A glutamine on one helix of the target lies at the heart of the site examined here, flanked by hydrophobic side chains and lysines. The target is a DUF3347 domain-containing protein from a Bdellovibrionales bacterium, and the binder is an 80-residue minibinder.

Target sequence: MNFAALIFLPFIFIFSQPIEARISSKRIELTPAIRNELNLILQNTNQLHSACINDDEGSIEKATEKVINSLKRATKNSSMAQVQATHLVKILSAALEKLEVSQNYSGQKRRDSLLEAFKDLVQIAQVYKLEKYNIFFCNKDKALWLQKSSMPKNPINPKKFGKCGRLVQ

Starting binder sequence: SVNFPSGGGPATPEEQKQVLELLTERAEFLIEQFELTEEQAKKLFDLLESEFEKAIENGESAFNAYVSILNEVKSFVFNQ

This is the structural model for those sequences.
């Protein structure tokens, strides 16, 4: 490679990058305090995913409460920050409300209600620069969720569509 | 690899172009990934255009415009 090729390589590399790599570099930075709060929400959401897969209603209820509590704290702390406060607080509040509604149900109705909250939680995980989670979409039931592990396990319809999930970035 | 400094003043014309290009690329990617219909895609771009015009009218910084509109776009897509 000659010196002229070295000068142009970074420029060519930028334009030839896959869209997925370019998009991942555009996630929104947060202060460490808010980032830590949101990372806790995602960690609790991953525990809720595992509870849904294990199909234990008591565990699902308990894991949901942990996500609710972390959402309440993060909503309070984010409302004190001027930058990004409006849209982040809106998403956190929406997820919180939907999780609280889900606690009125059990069985499949609870899971369908949890899906509405998972949509907001996935949005948080994809917009902001946070700990990495796998985001899966099942086009058969339109389920959207996050999980830490790489093998998709559908928490909404685990019996009918358990292995359905395409990685979304 | 575009970075918008937080707390900046109103987006410059160049920043506005960059924001629109990034949001358009993201919207196109989301349409494909979530298999939106042509009608849904049209509604998504109408939403994007409307939110972008509002952000410019309000003198939003590039950072605030990008974050706000990206959130609206993703919310629309995820609730289809």
């Amino acid at each position: 490679m000659n010196f002229a090729a070295l000068i142009f390589l970074p420029f060519i590399f930028i334009f030839s990058q896959p869209i997925e790599a370019r998009i991942s570099s555009k996630r929104i930075e947060l202060t460490p305090a808010i980032r830590n709060e949101l990372n806790l929400i995602l960690q609790n959401t991953n525990q809720l995913h595992s509870a849904c897969i294990n199909d234990d209603e008591g565990s699902i209820e308990k894991a949901t409460e942990k996500v609710i509590n972390s959402l309440k704290r993060a909503t309070k702390n984010s409302s004190m920050a001027q930058v990004q406060a409006t849209h982040l607080v809106k998403i956190l509040s929406a997820a919180l409300e939907k999780l609280e509604v889900s606690q009125n149900y059990s069985g499949q109705k609870r899971r369908d209600s949890l899906l509405e909250a998972f949509k907001d939680l996935v949005q948080i995980a994809q917009v902001y620069k946070l700990e990495k989670y796998n985001i899966f979409f099942c086009n058969k039931d339109k389920a959207l969720w996050l999980q830490k592990s790489s093998m998709p396990k559908n928490p909404i319809n685990p019996k009918k569509f358990g292995k359905c999930g395409r990685l979304v970035q | 690899s575009v970075n918008f400094p937080s707390g900046g003043g109103p987006a410059t014309p160049e920043e506005q172009k960059q924001v629109l290009e990034l949001l358009t690329e993201r919207a196109e990617f989301l349409i494909e990934q979530f298999e939106l219909t042509e009608e849904q895609a049209k509604k998504l771009f109408d939403l994007l255009e409307s939110e972008f015009e509002k952000a410019i009218e309000n003198g939003e910084s590039a950072f605030n415009a990008y974050v706000s509109i990206l959130n609206e776009v993703k919310s629309f897509v995820f609730n289809q």

All structures and outcomes come from computation, and none has been measured in an experiment.

Initially, the binder's third helix runs across target Ile28, His87, Ile91, Val127 and the central glutamine, Gln123. Its first helix reaches target Arg166 to Gln169 and places Phe34 against target Phe137, Leu144 and Val168. Mutations always refer to the binder, and each candidate is compared with the working design, the best so far.

## Candidate 1: E25S and Q33S

E25S and Q33S, both in helix 1, are predicted to be severely damaging. Binder Glu25 originally forms a salt bridge with target Arg22, and Gln33 hydrogen-bonds through its backbone to target Arg166. Serine shortens both side chains and removes the charge at position 25, but no reliable complex emerges to show which change matters.

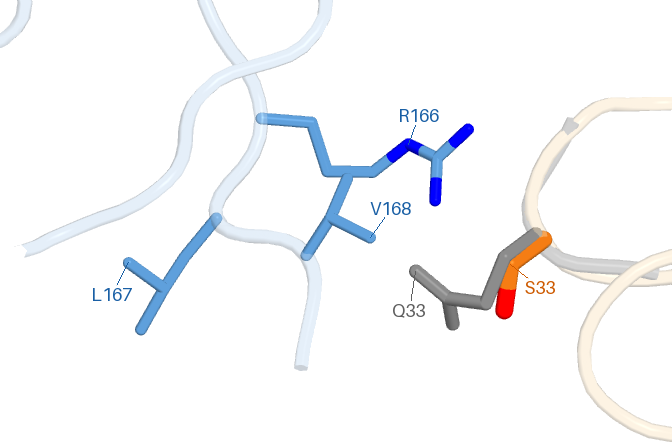
Q33S overlaid on the earlier pose near target Arg166, Leu167 and Val168, with the old side chain gray, the new one orange and target residues blue. Only one of the repeated predictions is pictured each time, with dashes for its possible hydrogen bonds; the text counts only contacts that most of the models share.

## Candidate 2: N71H and F78R

In helix 3, N71H with F78R is predicted to be highly damaging. Binder Asn71 normally hydrogen-bonds to target Gln123, while Phe78 rests against target Lys119, Val122, Gln123 and Leu144. Replacing that ring with a charge may sacrifice useful packing here, although the candidate's placement is too uncertain to tell.

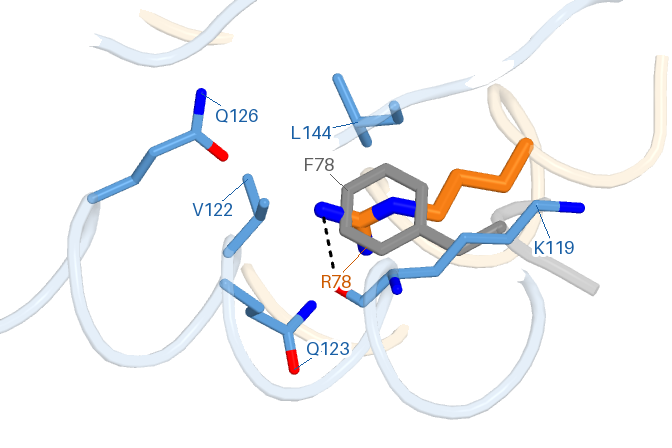
F78R beside target Lys119, Val122, Gln123 and Leu144.

## Candidate 3: Q18R and N71H

Pairing Q18R in helix 1 with N71H is predicted to be strongly advantageous. Binder His71 retains asparagine's contacts with target Ile91 and Gln123, adds packing against Val127 and Tyr128, and hydrogen-bonds to Tyr128. Binder Ser75 and Asn79 also gain hydrogen bonds to target Gln123 and Lys119, respectively.

Position 18 makes no lasting contact, so the likelier contributor is histidine, whose polar ring suits this mixed surface. Both mutations enter the working design.

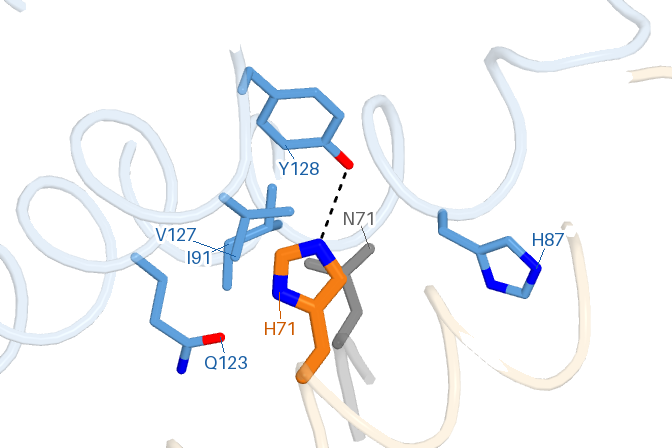
N71H among target His87, Ile91, Gln123, Val127 and Tyr128.

## Candidate 4: H71L and K74L

H71L and K74L, a turn apart in helix 3, are predicted to be very damaging, and leave the binder without a dependable position. Leucine side chains cannot reproduce the hydrogen bonds from His71 to target Gln123 and Tyr128, or from Lys74 to target Gln126. Either loss could contribute.

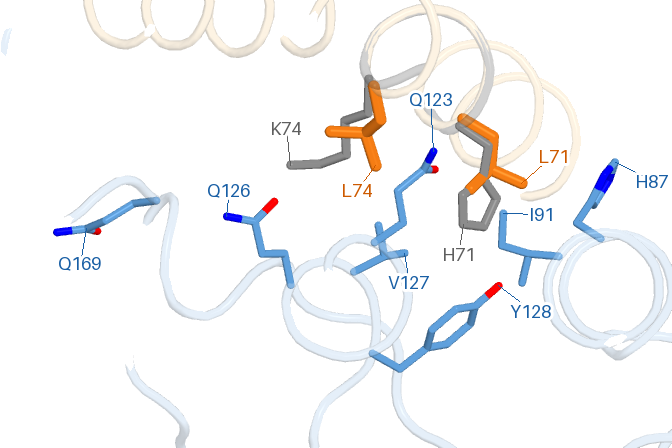
H71L and K74L overlaid on the earlier pose near target Gln123, Gln126 and Tyr128.

## Candidate 5: F29Y and K74Q

The combination of F29Y in helix 1 and K74Q is predicted to be severely damaging. Binder Phe29, which lies against target Gln169, gains a hydroxyl, while position 74 loses charge and reach beside target Gln123, Gln126 and Val127. The modelled complex is too uncertain to separate these effects.

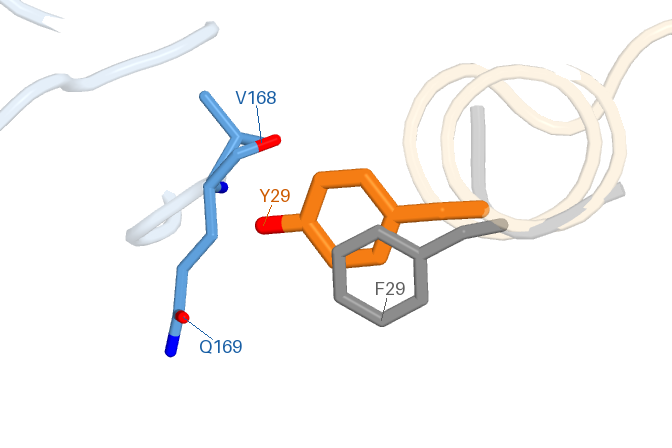
F29Y overlaid on the earlier pose near target Val168 and Gln169.

## Candidate 6: Q33M and K74R

Q33M with K74R is predicted to be damaging by a wide margin. Methionine keeps the contacts with target Arg166 and Val168 but loses glutamine's packing and hydrogen bond at Gln169. Arg74 still bonds to target Gln126 but leaves Val127, and binder His71 loses its bond to target Tyr128. Weakened polar anchoring on both helices may explain the decline.

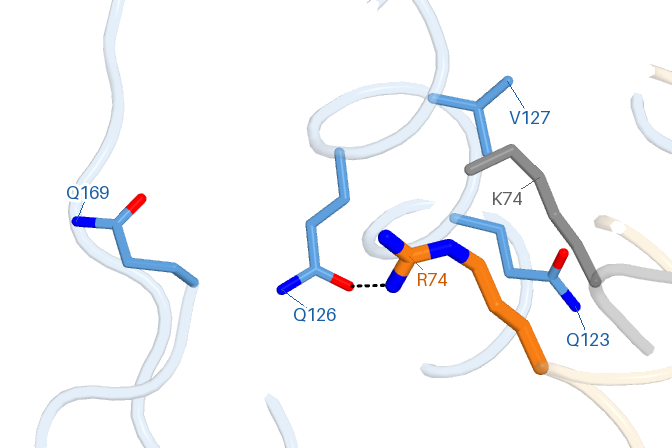
K74R beside target Gln123, Gln126 and Val127.

## Candidate 7: K74L and F78R

Together, K74L and F78R are predicted to be clearly advantageous. Leu74 lies against target Gln123 and Gln126, giving up lysine's hydrogen bond. Arg78 leaves target Val122 and Leu144, forming a salt bridge with Asp120 and hydrogen bonds to Gln123 and the Lys119 backbone, despite the nearby positive charge of Lys98. Binder Arg26 and Tyr66 gain bonds to the backbone of target Gln126 and Lys26, respectively, while Ser75 and Asn79 lose their bonds.

Both mutations are carried forward. Each appeared earlier in a damaging pair, so their value may depend on their neighbours.

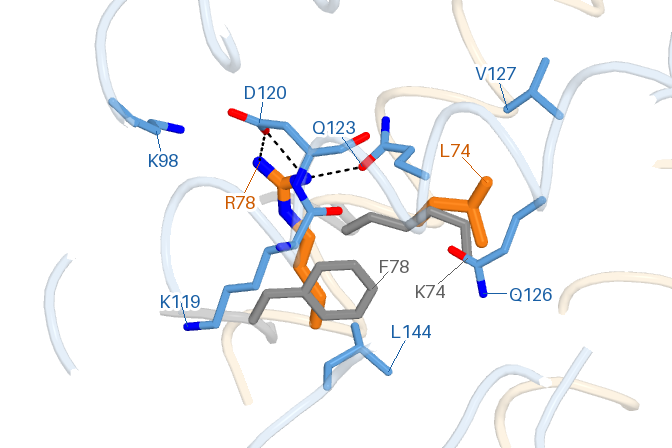
F78R and K74L near target Lys98, Lys119, Asp120, Gln123 and Gln126.

## Candidate 8: F45V and E53M

F45V and E53M, in helix 2, are predicted to be tolerated. Neither original residue consistently touches the target, nor does Met53. Val45 meets target Phe3 without evident benefit, and the working design is unchanged.

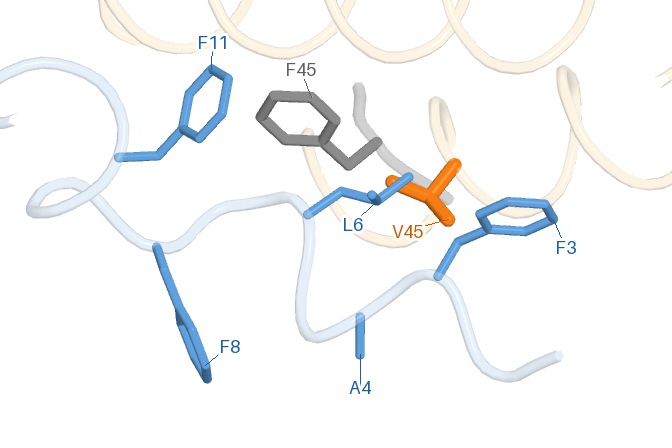
F45V near target Phe3, Leu6 and Phe8.

## Candidate 9: V2D and E25L

V2D, in the N-terminal loop, with E25L is predicted to be damaging. Aspartate loses valine's packing against target Lys26, perhaps because a carboxylate suits lysine's hydrocarbon stem poorly. Leu25 only grazes target Arg22, replacing a glutamate that by now has no stable partner. Binder Gln33 also loses its bond to target Arg166, and Arg78 its packing against target Asp120.

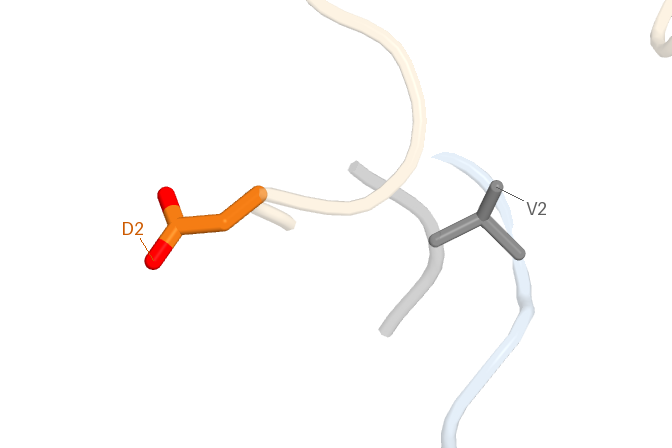
V2D with the earlier binder overlaid on the new pose, and no target residue close enough to draw.

## Candidate 10: R26N and L70A

R26N in helix 1 and L70A in helix 3 are predicted to be heavily damaging, with no trustworthy binding arrangement. Binder Arg26 had lain against target Ile23 and bonded to the Gln126 backbone, while Leu70 had covered target Val127. Both replacements may be too short for these roles.

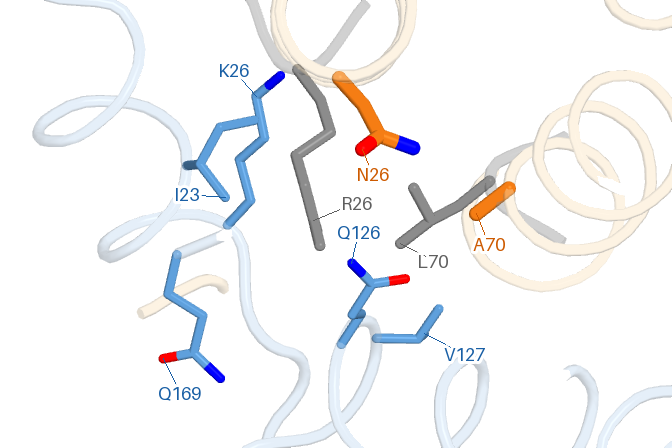
R26N and L70A near target Ile23, Gln126 and Val127.

## Candidate 11: R26V and E49D

Combining R26V with E49D in helix 2 is predicted to be strongly damaging. Valine touches target Lys26 but loses arginine's contacts with Ile23 and the Gln126 backbone. Position 49 stays clear of the target, which suggests that arginine's reach and hydrogen bonding outweigh any repulsion from nearby target Arg27.

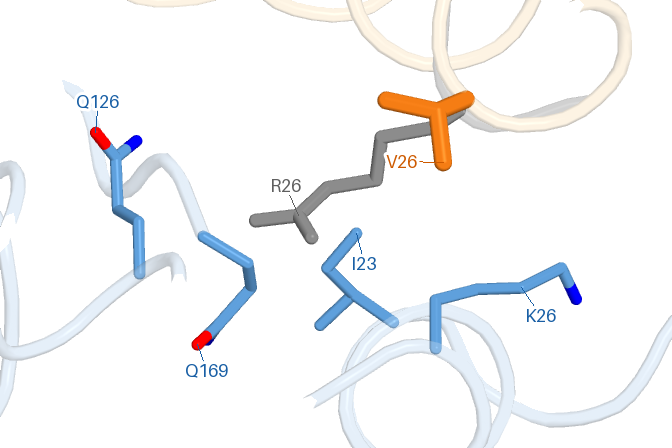
R26V near target Ile23, Lys26 and Gln126.

## Candidate 12: S1V and V67A

S1V at the N-terminus and V67A in helix 3 are predicted to be damaging. Like serine, Val1 touches target Glu29, and it adds Lys129 and a backbone bond to Ser25. Ala67, however, gives up valine's packing on target Ile28 and His87, merely brushing Ile28 and Tyr128. New terminal contacts apparently cannot offset looser packing here and between binder Arg78 and target Asp120.

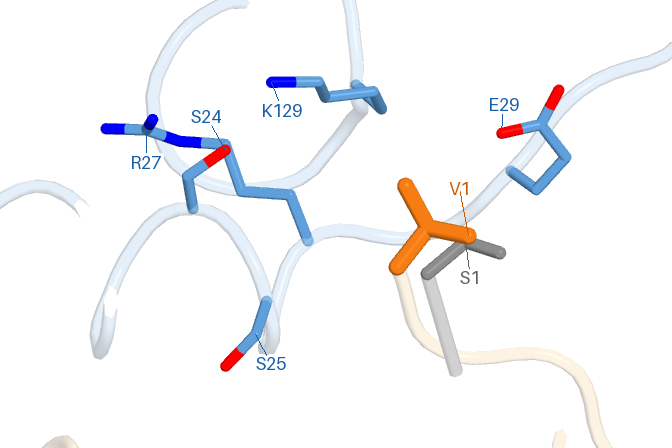
S1V near target Ser25, Glu29 and Lys129.

## Candidate 13: L20I and E25K

Within helix 1, L20I plus E25K is predicted to be damaging. Neither position holds a persistent target contact before or after. Binder Arg78 loses its packing against target Asp120, but the contacts do not explain how these mutations cause the decline.

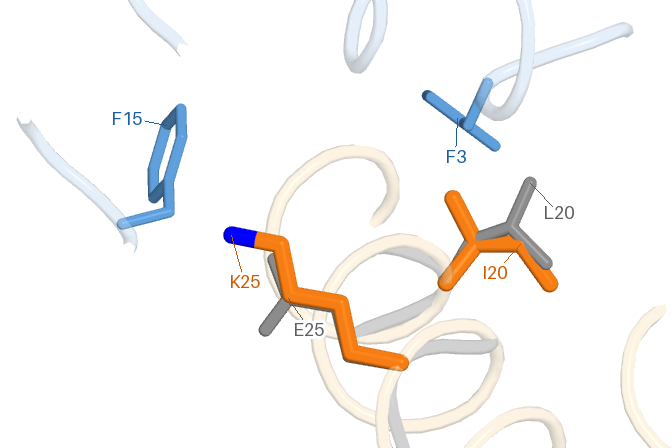
E25K and L20I near target Phe3 and Phe15, with the earlier binder overlaid on the new pose.

## Candidate 14: H71S and N79Y

The helix 3 pair H71S and N79Y is predicted to be damaging. Serine still bonds to target Gln123 but loses histidine's contacts with His87, Ile91, Val127 and Tyr128. Tyr79 packs against target Lys119, which asparagine only skimmed, and bonds to Glu116, while neighbouring Arg78 loses contacts. One polar atom seems a poor substitute for the histidine ring.

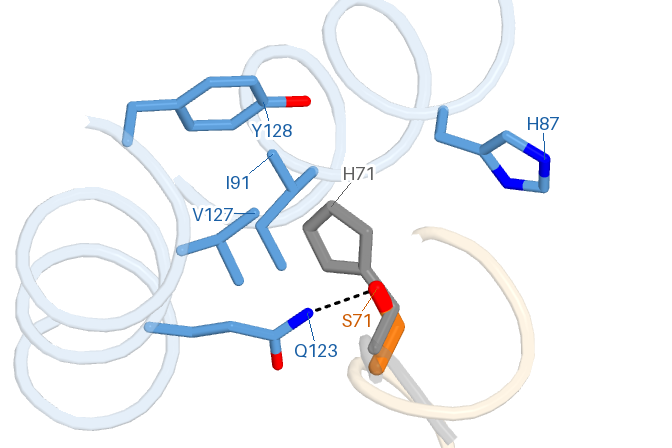
H71S among target His87, Ile91, Gln123, Val127 and Tyr128.

## Candidate 15: E25Y and L30M

E25Y and L30M, in helix 1, are predicted to be damaging as a pair. Tyr25 newly packs against target Ile23 and Lys26, while Met30 loses leucine's faint contact with target Gln126 and Gln169. Binder Arg26 no longer touches target Ile23, possibly displaced by the tyrosine.

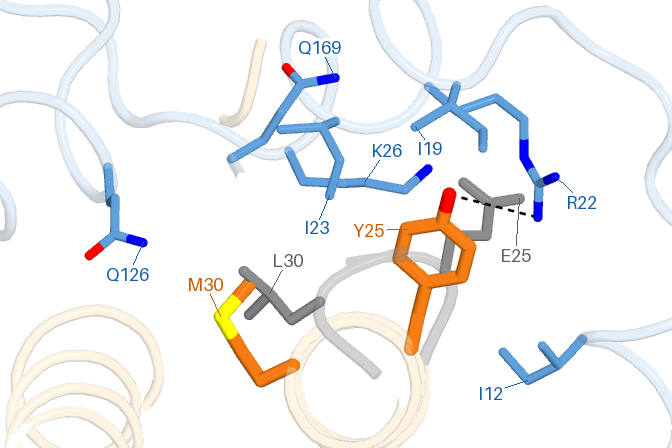
E25Y and L30M near target Ile23, Lys26, Gln126 and Gln169.

## Candidate 16: E32K and F45V

E32K in helix 1 with F45V is predicted to be tolerated, and is not retained. Position 32 only skirts target Arg166 with either charge, and Val45 has no consistent partner this time. Both positions appear peripheral.

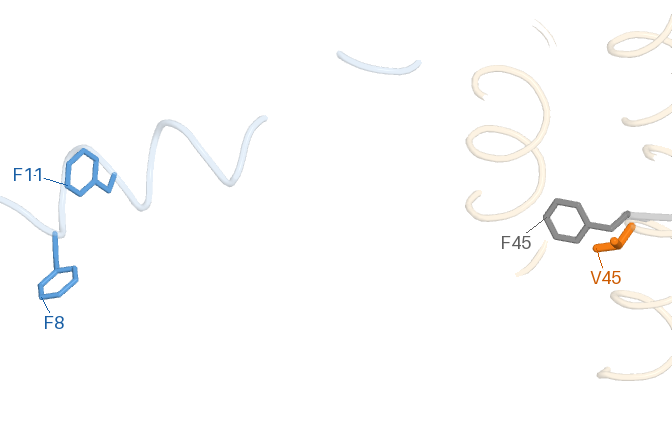
F45V near target Phe8 and Phe11.

## Candidate 17: R26F and E28N

Introducing R26F and E28N into helix 1 is predicted to be very damaging. Phenylalanine cannot supply arginine's bond to the target Gln126 backbone and scarcely reaches target Lys26. Binder Gln33 also detaches from target Gln169. Position 28 remains without a partner, making the lost arginine the likelier cause.

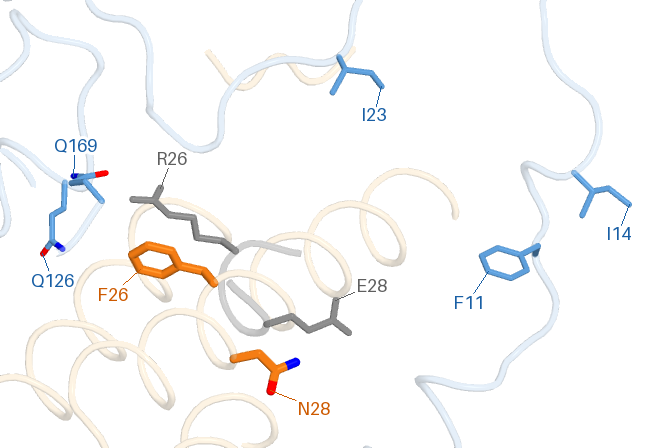
R26F and E28N near target Ile23, Gln126 and Gln169.

## Candidate 18: S1H and R26Y

S1H with R26Y is predicted to be severely damaging. His1 trades serine's packing on target Glu29 for glancing contacts. Tyr26 packs on target Ile23 and Lys26 but lacks the Gln126 bond, and binder Arg78 loses its bond to the target Lys119 backbone. Packing alone seems insufficient at position 26.

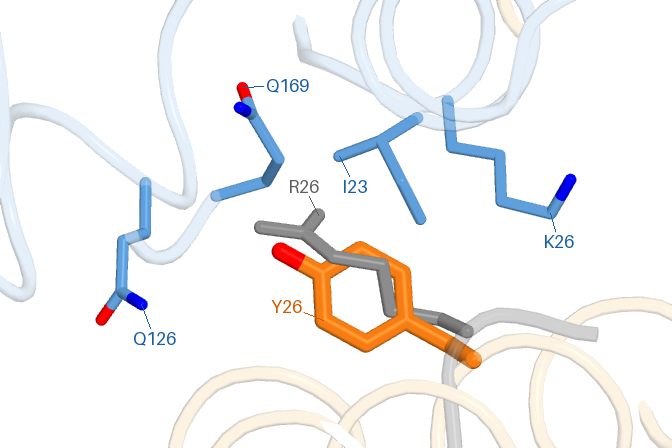
R26Y near target Ile23, Lys26 and Gln126.

## What the predictions favor

The best design is candidate 7, which carries Q18R, N71H, K74L and F78R. Its interface is modelled with confidence, and it is predicted to be a large improvement on the start.

Final binder sequence: SVNFPSGGGPATPEEQKRVLELLTERAEFLIEQFELTEEQAKKLFDLLESEFEKAIENGESAFNAYVSILHEVLSFVRNQ

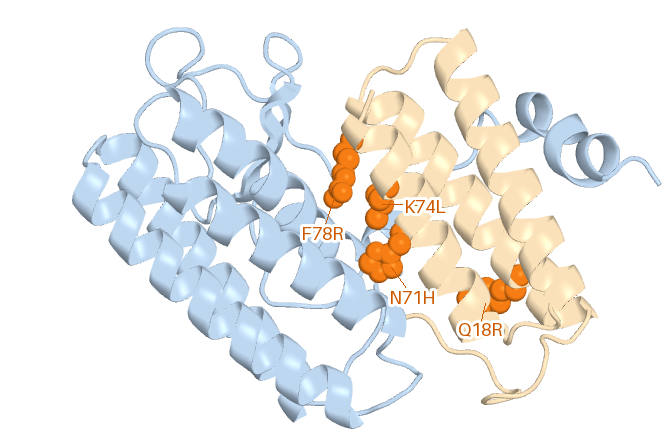
The final complex, with the target pale blue, the binder pale orange and side chains that differ from the start shown as orange spheres.

The predictions favor side chains that both pack and hydrogen-bond around target Gln123 and Gln126. Binder position 71 suits histidine, which reaches target Gln123 and Tyr128. Position 78 suits arginine facing target Asp120, when accompanied by Leu74. Position 26 suits a long hydrogen-bond donor, with arginine spanning target Ile23 and the Gln126 backbone, and Gln33 supplies a polar link to target Gln169.

Hydrophobic support comes from binder Val67 on target Ile28 and His87, Leu70 on target Val127, and Phe34 on target Phe137, Leu144 and Val168, although Phe34 is never varied. Because mutations come in pairs, individual preferences remain inferences. The predictions argue against replacing Arg26, His71 or Gln33, shrinking Val67 or Leu70, and trading central contacts for new ones at the edges.